Biochemist: The residue that stands out at this site is a target glutamate, held by two arginines of the starting nanobody at once. The target is a DUF4177 domain-containing protein from Spartinivicinus.

Its sequence is: MHKIVYTSIKTITVLLLFITPFAQAHDSVQELAYCEAEPDGRNPDCYNISDRRRINSNLRDMLDDGWQLTSVVANSTTGLNYFYFTRLRE

The starting binder is: EVQLVESGGGLVQPGGSLRLSCAASGRYFGKYSLGWFRQAPGKGRELVASIRGFSGYQYYPDSVEGRFTISRDNAKRMVYLQMNSLRAEDTAVYYCAARDGHFHPLPDFYWGQGTQVTVSS

Co-folded model of the target and the binder:
């Protein structure tokens, strides 16, 4: 009785994990954005790369809106930095 | 898509002032972030002033802060650089530049052809 119930629970859990995460990842769309800002992140000017719209936001609000910082790249010509973000959307 | 033409360069004595002008052609001038860059012989281009299209935020490196002022006139499609308290090390070719952040990650600005500024006795 315990073996059958445990096997059924494990099988359902494993099936839900394989179906749910895979289906969720398949339907998710990754968005890309960047902000140009001073090296310490002040005075950002941000753009959604995926839809070419300006984001009227700061770096904190980007994180609060579900964006994840993926890289920071210095622009030696301007002395400003690019802060790149990704976000998954349904 | 945007064309830029600088003017107002010349020879000036140390401590003097000079005002550079840049005329822009093309549509949607107001969306561009605009800047002035300079290049001394044997050196790379460096930013000396920028002004953002949407916020109007102005940025200056320490080397020119307090001496240089960028401004823009969207109705006339002009950008200006007021340079005060000029020093010999300010001698360079000055370039007007424009960028539309909506199309990043393009690394390049649209550039003018440059105007020579020479600070010498």
């Amino acid at each position: 009785m315990h073996k059958i119930v445990y096997t059924s629970i494990k099988t359902i859990t494993v099936l839900l994990l394989f179906i749910t995460p895979f289906a969720q990842a398949h339907d998710s769309v990754q968005e890309l954005a960047y902000c140009e800002a001073e090296p310490d992140g002040r005075n950002p000017d941000c753009y959604n790369i995926s839809d070419r719209r300006r984001i009227n936001s700061n770096l904190r609000d980007m994180l609060d809106d579900g964006w994840q910082l993926t890289s920071v790249v210095a622009n030696s010509t301007t002395g400003l930095n690019y802060f790149y973000f990704t976000r998954l959307r349904e | 898509e945007v064309q830029l033409v600088e003017s107002g360069g010349g020879l000036v004595q140390p401590g003097g002032s000079l005002r550079l002008s840049c005329a822009a052609s093309g549509r949607y001038f107001g969306k561009y972030s605009l800047g002035w860059f300079r290049q001394a012989p044997g050196k790379g281009r460096e930013l000396v002033a920028s002004i953002r299209g949407f916020s109007g935020y102005q940025y200056y490196p320490d080397s020119v802060e307090g001496r240089f002022t960028i401004s823009r006139d969207n109705a006339k499609r002009m950008v200006y650089l007021q340079m005060n308290s000029l020093r010999a090390e300010d001698t360079a070719v000055y370039y007007c530049a424009a960028r539309d952040g909506h199309f990043h990650p393009l690394p390049d600005f649209y550039w003018g052809q440059g105007t020579q500024v020479t600070v010498s006795s």

How do they meet?

Structural biologist: Every structure here is computed rather than measured, as is every gain, loss or unchanged result. Numbering is sequential, with no antibody scheme. Your glutamate is target Glu36, which forms salt bridges with binder Arg52 in CDR2 and Arg99 in CDR3. CDR3 also lies against several target tyrosines, while the binder's framework residues Phe37 and Leu47 meet target Thr77 and Thr78.

Biochemist: What does the first trial, Y57K/G101P/H104P, do?

Structural biologist: It is predicted to diminish binding. Originally, binder Tyr57 in CDR2 hydrogen-bonds to target Glu38 and Asn43. In CDR3, the Gly101 backbone bonds to target Tyr34, and His104 nestles among target Tyr34, Tyr82 and Tyr84. The variant cannot be placed reliably, so no single edit takes the blame.

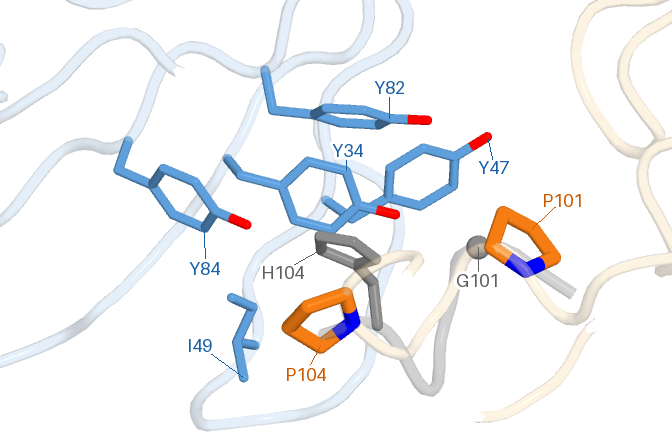
Binder edits H104P and G101P near target Tyr34, Tyr47, Tyr82 and Tyr84, with old side chains gray, new ones orange and target residues blue. Only one of the repeated predictions is pictured each time, with dashes for its possible hydrogen bonds; a bond that most other predictions lack is treated as absent in the text.

Biochemist: And Y57F/Y59R/H102K, also on the starting design?

Structural biologist: That is predicted to diminish binding sharply. It removes the hydroxyl of binder Tyr57, the CDR2 Tyr59 ring lying on target Glu38 and Leu80, and the CDR3 His102 ring against target Tyr47 and Arg53. No dependable arrangement emerges to show what the replacements do.

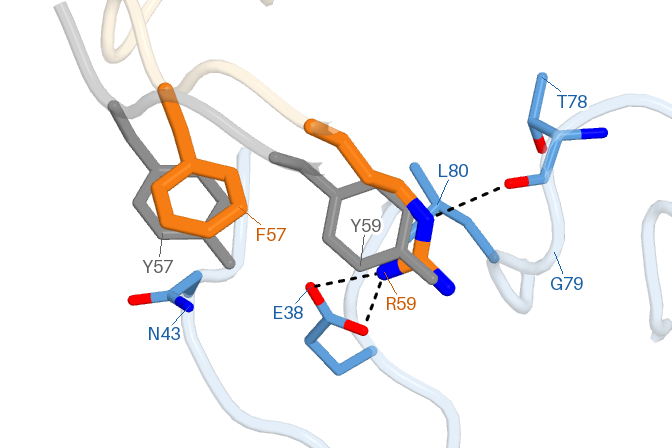
Y59R and Y57F beside target Glu38, Asn43 and Leu80.

Biochemist: What about G101P/H102K?

Structural biologist: This pair is predicted to boost binding and becomes the current lead. Binder Pro101 keeps the backbone hydrogen bond to target Tyr34 and adds contact with target Tyr47. Binder Lys102 lies along target Tyr47 and Arg52. Proline may stiffen CDR3 while offering a nonpolar surface to the aromatic ring, though the edits share the credit.

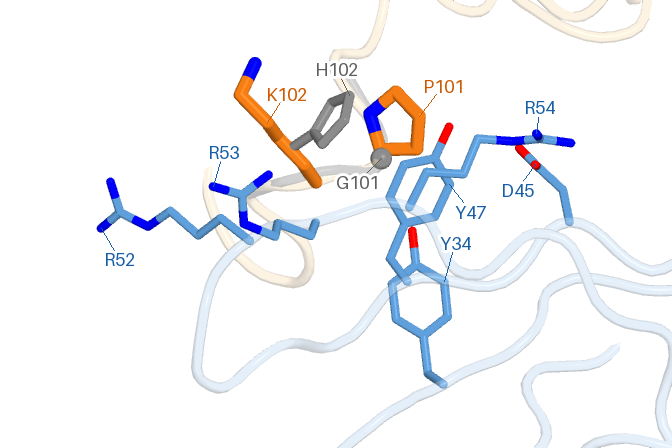
H102K and G101P with target Tyr34, Tyr47, Arg52 and Arg53.

Biochemist: Building on that, how does Y57E/Y59R fare?

Structural biologist: It is predicted to diminish binding. Binder Arg59 gains a salt bridge to target Glu38, while position 57 switches its hydrogen bond from target Glu38 to Asn43. Binder Leu47 loses its backbone bond to target Thr77. The new charge pair apparently cannot make up for what is given up.

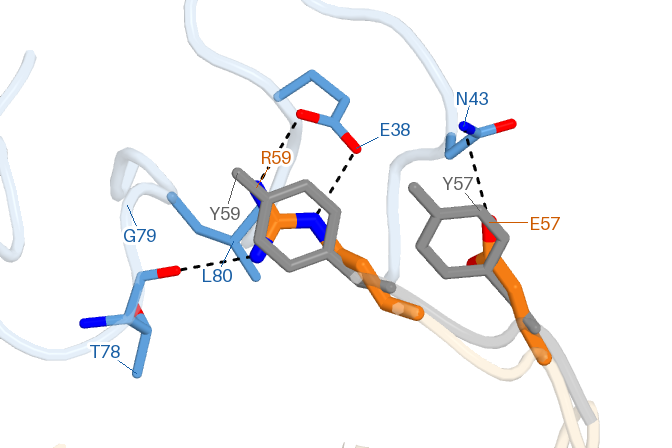
Y59R and Y57E near target Glu38, Asn43, Thr78 and Leu80.

Biochemist: And F54D/Y57H/Y59H, all in CDR2?

Structural biologist: Diminished binding is the prediction. Binder Asp54 stays against target Arg54, as the phenylalanine does, and adds a hydrogen bond to target Tyr47. The histidines still touch target Asn43 and Leu80, but the bond to target Glu38 disappears. Binder Arg52 also moves its salt bridge from target Glu36 to Asp45, possibly a poor exchange.

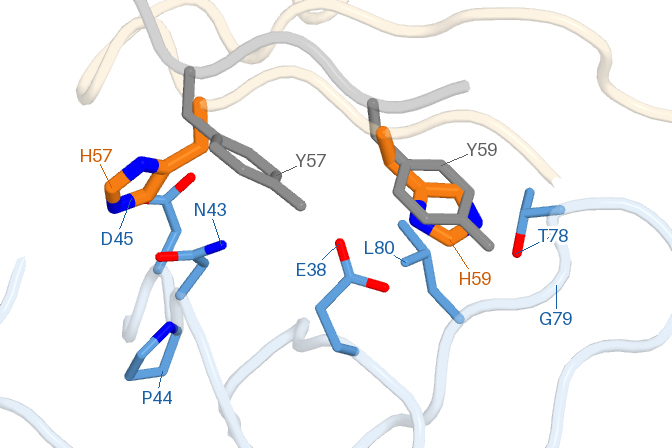
Y59H and Y57H alongside target Glu38, Asn43, Asp45 and Leu80.

Biochemist: What comes of S55E/F103D?

Structural biologist: These edits are predicted to boost binding, and both join the current lead. In CDR2, Ser55 only grazes target Arg54, whereas the longer, negatively charged Glu55 forms a salt bridge with it. In CDR3, Phe103 rests on target Arg52, but Asp103 has no lasting partner at this stage. The new bridge is a plausible cause, although no variant isolates it.

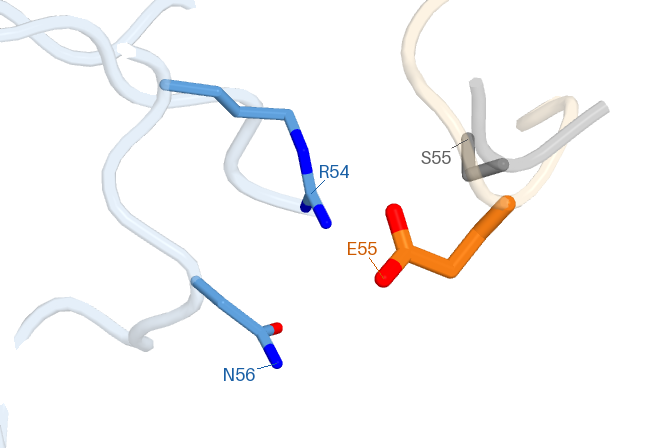
S55E next to target Arg54 and Asn56.

Biochemist: How about Y59Q/R99L?

Structural biologist: They are predicted to diminish binding greatly. Leucine cannot reproduce binder Arg99's salt bridge to target Glu36 or its hydrogen bond to target Tyr82, and glutamine lacks the ring that covers target Glu38 and Leu80. The variant's position is too uncertain to assign new contacts.

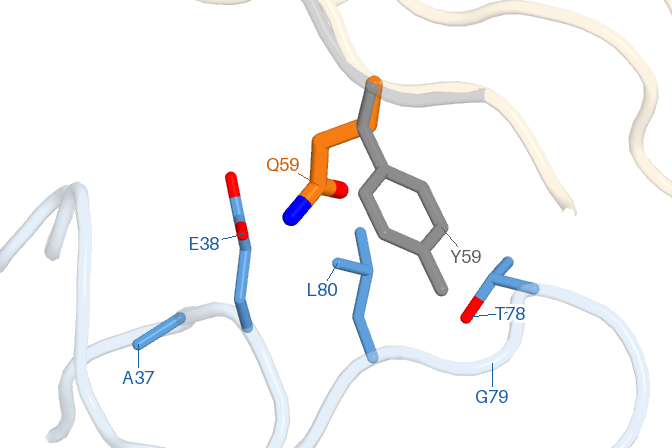
Y59Q, overlaid on the earlier design's pose, near target Glu38 and Leu80.

Biochemist: What happens with R52K/G53P in CDR2?

Structural biologist: Predicted binding diminishes steeply. Binder Arg52 pairs with target Glu36 and hydrogen-bonds to the backbones of target Glu36 and Asn43, while the binder's Gly53 backbone bonds to target Asp45. Lysine keeps the charge but lacks arginine's fan of donors, and proline restricts the backbone and has no amide hydrogen. Either could matter, but there is no trustworthy complex to inspect.

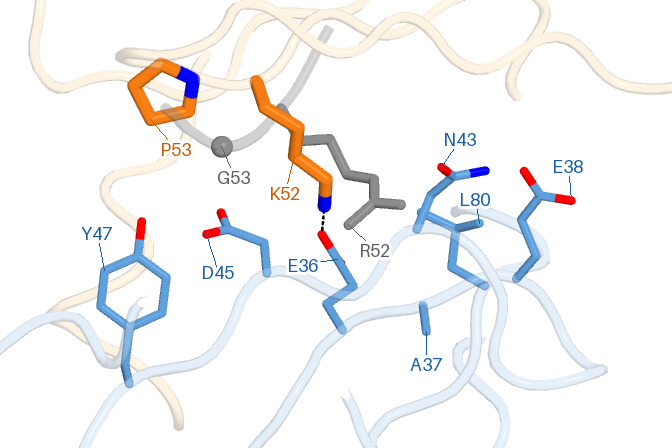
R52K and G53P with target Glu36, Asn43 and Asp45.

Biochemist: And S33G/Y59F?

Structural biologist: The pair is predicted to diminish binding strongly. In CDR1, Gly33 gives up serine's faint touch on target Asp45. Binder Phe59 sits on target Glu38 and Leu80 just as tyrosine does, although binder Leu47 loses its backbone bond to target Thr77. These modest changes don't explain so large a drop.

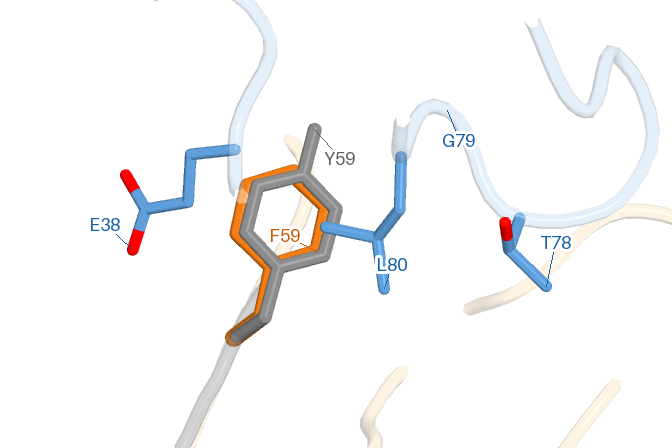
Y59F beside target Glu38, Thr78 and Leu80.

Biochemist: Where does Y57T/P101L leave things?

Structural biologist: With binding predicted to be much diminished. In the current lead, binder Tyr57 leans on target Asn43, and binder Pro101 engages target Tyr34 and Tyr47. Threonine has less reach and leucine may loosen the loop, but without a credible placement that remains conjecture.

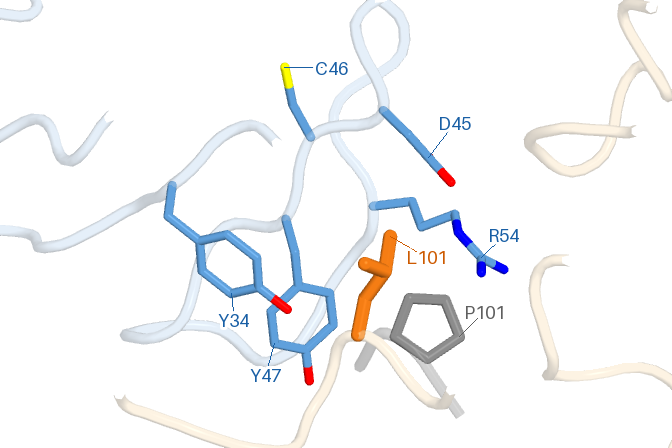
P101L near target Tyr34, Asp45 and Tyr47.

Biochemist: What does S33N/F54A/L106G do?

Structural biologist: It is predicted to boost binding, so all three edits enter the current lead. Binder Asn33 hydrogen-bonds to target Asp45, which serine hardly reaches, and an amide donor suits that carboxylate. Binder Ala54 still contacts target Arg54 without a ring. In CDR3, Gly106 gives up leucine's contact with target Tyr34 and Tyr82, and Arg99 loses its bridge to target Glu36. The new bond or a freer loop may outweigh those losses.

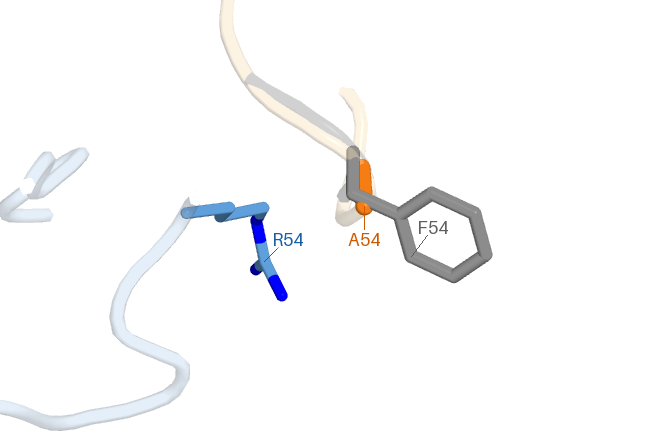
F54A beside target Arg54.

Biochemist: From there, how does Y57S/H104P compare?

Structural biologist: It is predicted to diminish binding. Binder Tyr57 now rests on target Asn43 and Pro44, and serine holds neither. Binder Pro104 meets target Ile49 in place of histidine's contacts with target Tyr34, Tyr82 and Tyr84. This trial alone cannot separate the two effects.

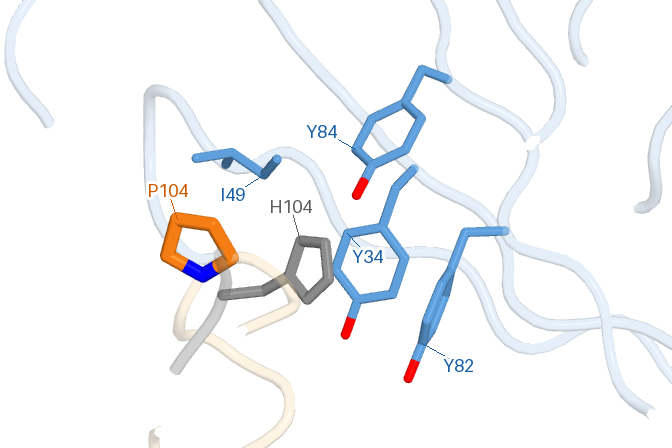
H104P among target Tyr34, Ile49, Tyr82 and Tyr84.

Biochemist: And Y59P/R99E?

Structural biologist: That combination is predicted to diminish binding severely. Proline removes the binder ring covering target Glu38 and Leu80. Binder Arg99 now only skims target Glu36, but a glutamate there might be repelled. The modelled complex is too doubtful to confirm either idea.

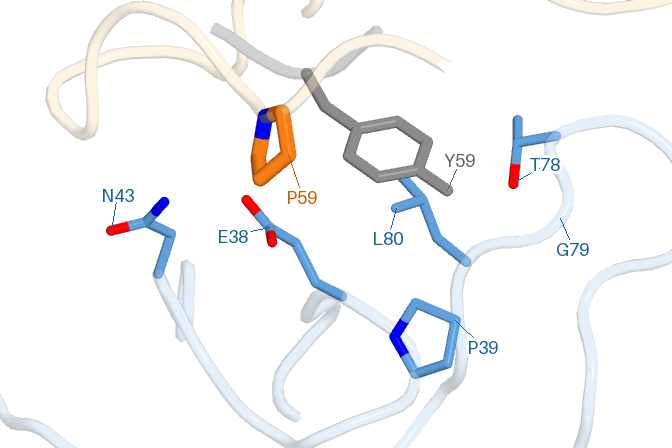
Y59P, superimposed on the earlier design's pose, with target Glu38, Pro39 and Leu80.

Biochemist: What is the result for K31S/Y57S?

Structural biologist: Greatly diminished binding, by prediction. In CDR1, Lys31 has no regular partner, and Ser31 merely brushes target Tyr47. Binder Ser57 again lets go of target Asn43 and Pro44, and the bridge from binder Glu55 to target Arg54 disappears. Together, these losses suggest a looser CDR2.

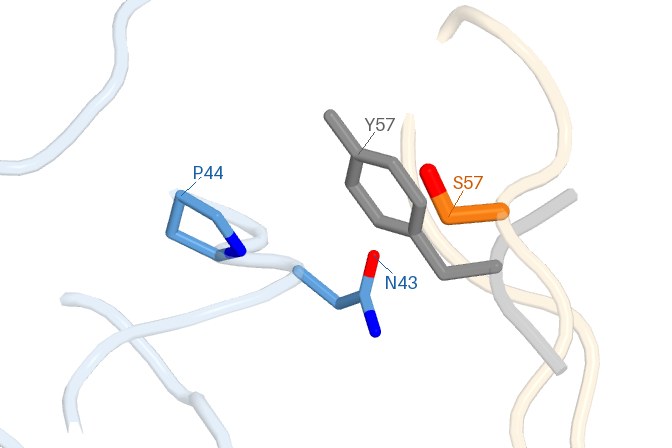
Y57S next to target Asn43 and Pro44.

Biochemist: How about H104P/D108Y in CDR3?

Structural biologist: Predicted binding is essentially unchanged, and the current lead stays. Binder Pro104 leaves the target's tyrosines for a light touch on its Ile49. Binder Tyr108 grazes target Thr78, whereas aspartate has no stable contact. Elsewhere, binder Asp100 gains a salt bridge to target Arg52. So His104 seems replaceable in this setting, perhaps through compensation.

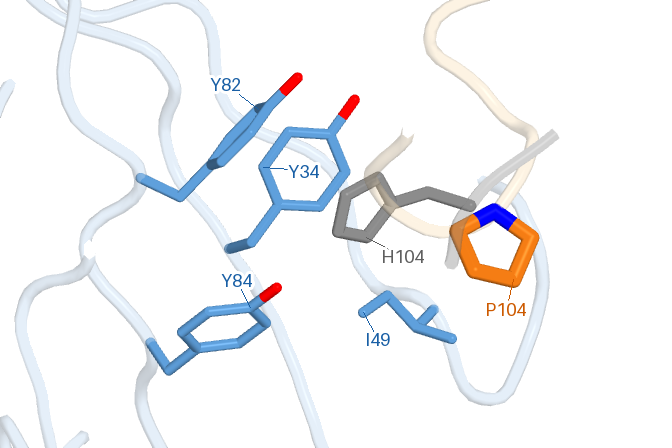
H104P with target Tyr34, Ile49, Tyr82 and Tyr84.

Biochemist: And E55S/H104P/P105G?

Structural biologist: This set is predicted to diminish binding substantially. Binder Ser55 cannot keep the salt bridge to target Arg54, binder Pro104 shifts to target Ile49, and CDR3 position 105 has no persistent contact either way. Binder Asn33 also loses target Asp45. Since H104P is tolerated alongside D108Y, the lost charge or added loop flexibility looks more suspect.

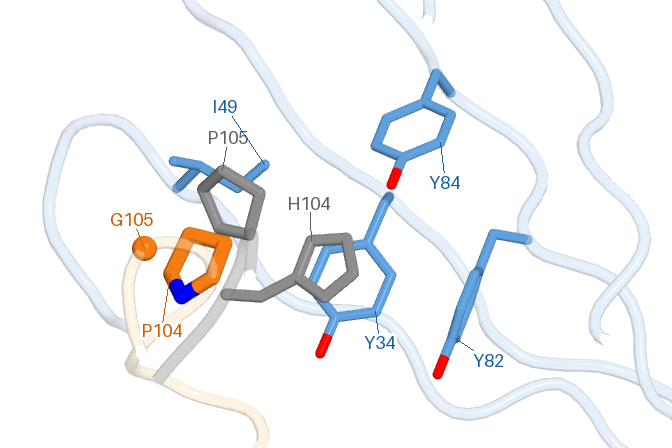
H104P and P105G near target Tyr34, Ile49, Tyr82 and Tyr84.

Biochemist: What about Y57S/P105G?

Structural biologist: Binding is predicted to diminish heavily. Serine removes the binder ring against target Asn43 and Pro44, and glycine removes a proline that may shape CDR3 without gripping the target itself. No convincing docking emerges, so the new contacts are unknown.

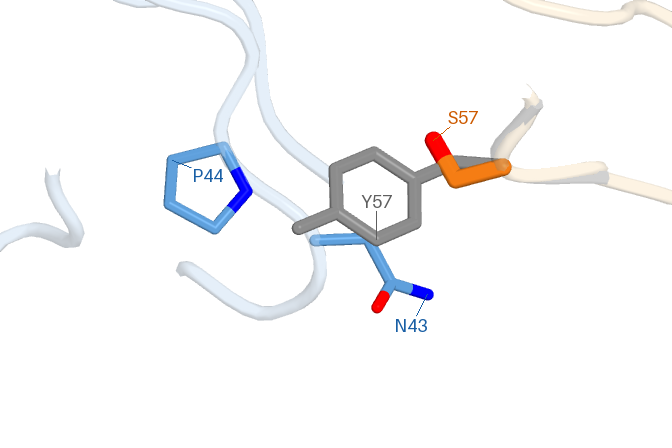
Y57S, laid over the earlier design's pose, beside target Asn43 and Pro44.

Biochemist: How does G53E/Y59F turn out?

Structural biologist: It is predicted to diminish binding by a wide margin. Binder Phe59 keeps its contacts with target Glu38 and Leu80. Binder Gly53 lightly touches target Asp45 and Tyr47, but Glu53 reaches only the tyrosine, and binder Asn33 loses its bond to the aspartate. A new acid near that carboxylate may be unwelcome. Both variants carrying Y59F fare badly, so the hydroxyl could matter too.

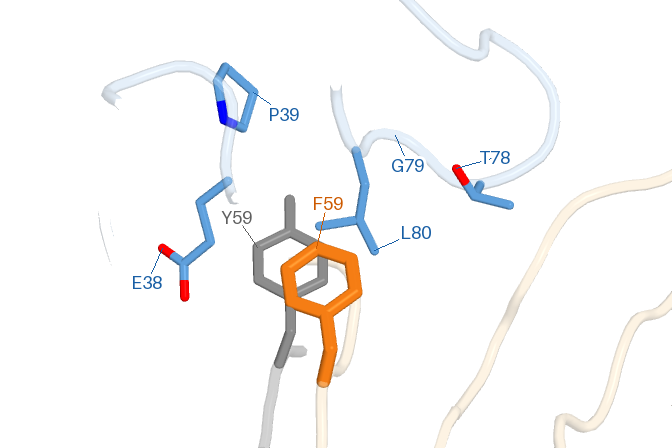
Y59F alongside target Glu38, Pro39 and Leu80.

Biochemist: And L34M/Y57S/H104P?

Structural biologist: Those edits are predicted to diminish binding. Neither leucine nor methionine at CDR1 position 34 engages the target steadily. Binder Ser57 loses target Asn43 and Pro44, binder Pro104 trades the target's tyrosines for its Ile49, and binder Asn33 releases target Asp45. The result resembles Y57S/H104P, suggesting that methionine offers no rescue.

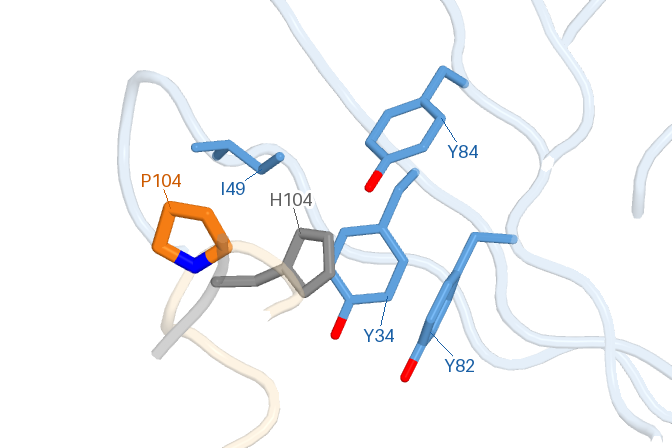
H104P beside target Tyr34, Ile49, Tyr82 and Tyr84.

Biochemist: Which design comes out best overall?

Structural biologist: The one carrying S33N/F54A/S55E/G101P/H102K/F103D/L106G. Together, these edits are predicted to boost binding greatly over the start, with moderate confidence in the modelled interface. In this design, binder Asp103 does form a salt bridge with target Arg52.

Its sequence is: EVQLVESGGGLVQPGGSLRLSCAASGRYFGKYNLGWFRQAPGKGRELVASIRGAEGYQYYPDSVEGRFTISRDNAKRMVYLQMNSLRAEDTAVYYCAARDPKDHPGPDFYWGQGTQVTVSS

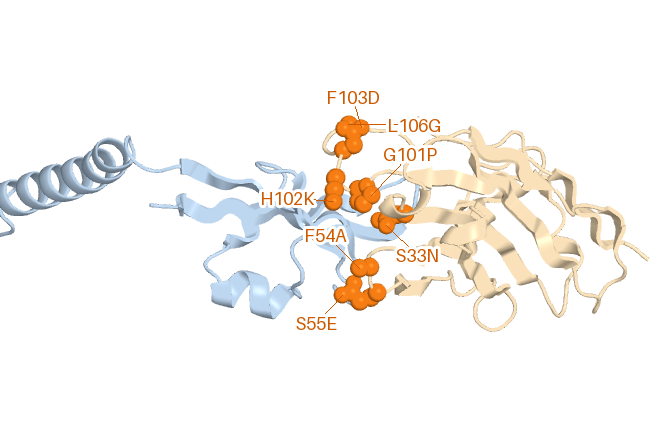
The whole final complex, with the target pale blue, the binder pale orange and side chains that differ from the start as orange spheres.

Biochemist: So what does this target want from a binder?

Structural biologist: The predictions favor hydrogen-bond donors facing its acidic residues, with binder Arg52 at target Glu36 and binder Asn33 at target Asp45. They favor acids facing its arginines, with binder Glu55 at target Arg54 and binder Asp103 at target Arg52. They also favor binder tyrosines at 57, against target Asn43 and Pro44, and at 59, against target Glu38 and Leu80. Every variant replacing either tyrosine fares worse, although none changes just one residue.

In CDR3, proline at 101 and lysine at 102 appear to suit target Tyr47. Binder His104 fits the target's tyrosine cluster but seems negotiable, and small residues are accommodated at binder positions 54 and 106. Nonpolar Phe37, Leu47 and Phe109 on the binder cover target Thr77 and Thr78.

The predictions argue against trading the CDR2 tyrosines for charged or smaller side chains, even for a new salt bridge. They also disfavor combinations that disturb binder Arg52, Gly53, Glu55, Arg99, Pro101 or Pro105, though each position's individual share remains unresolved.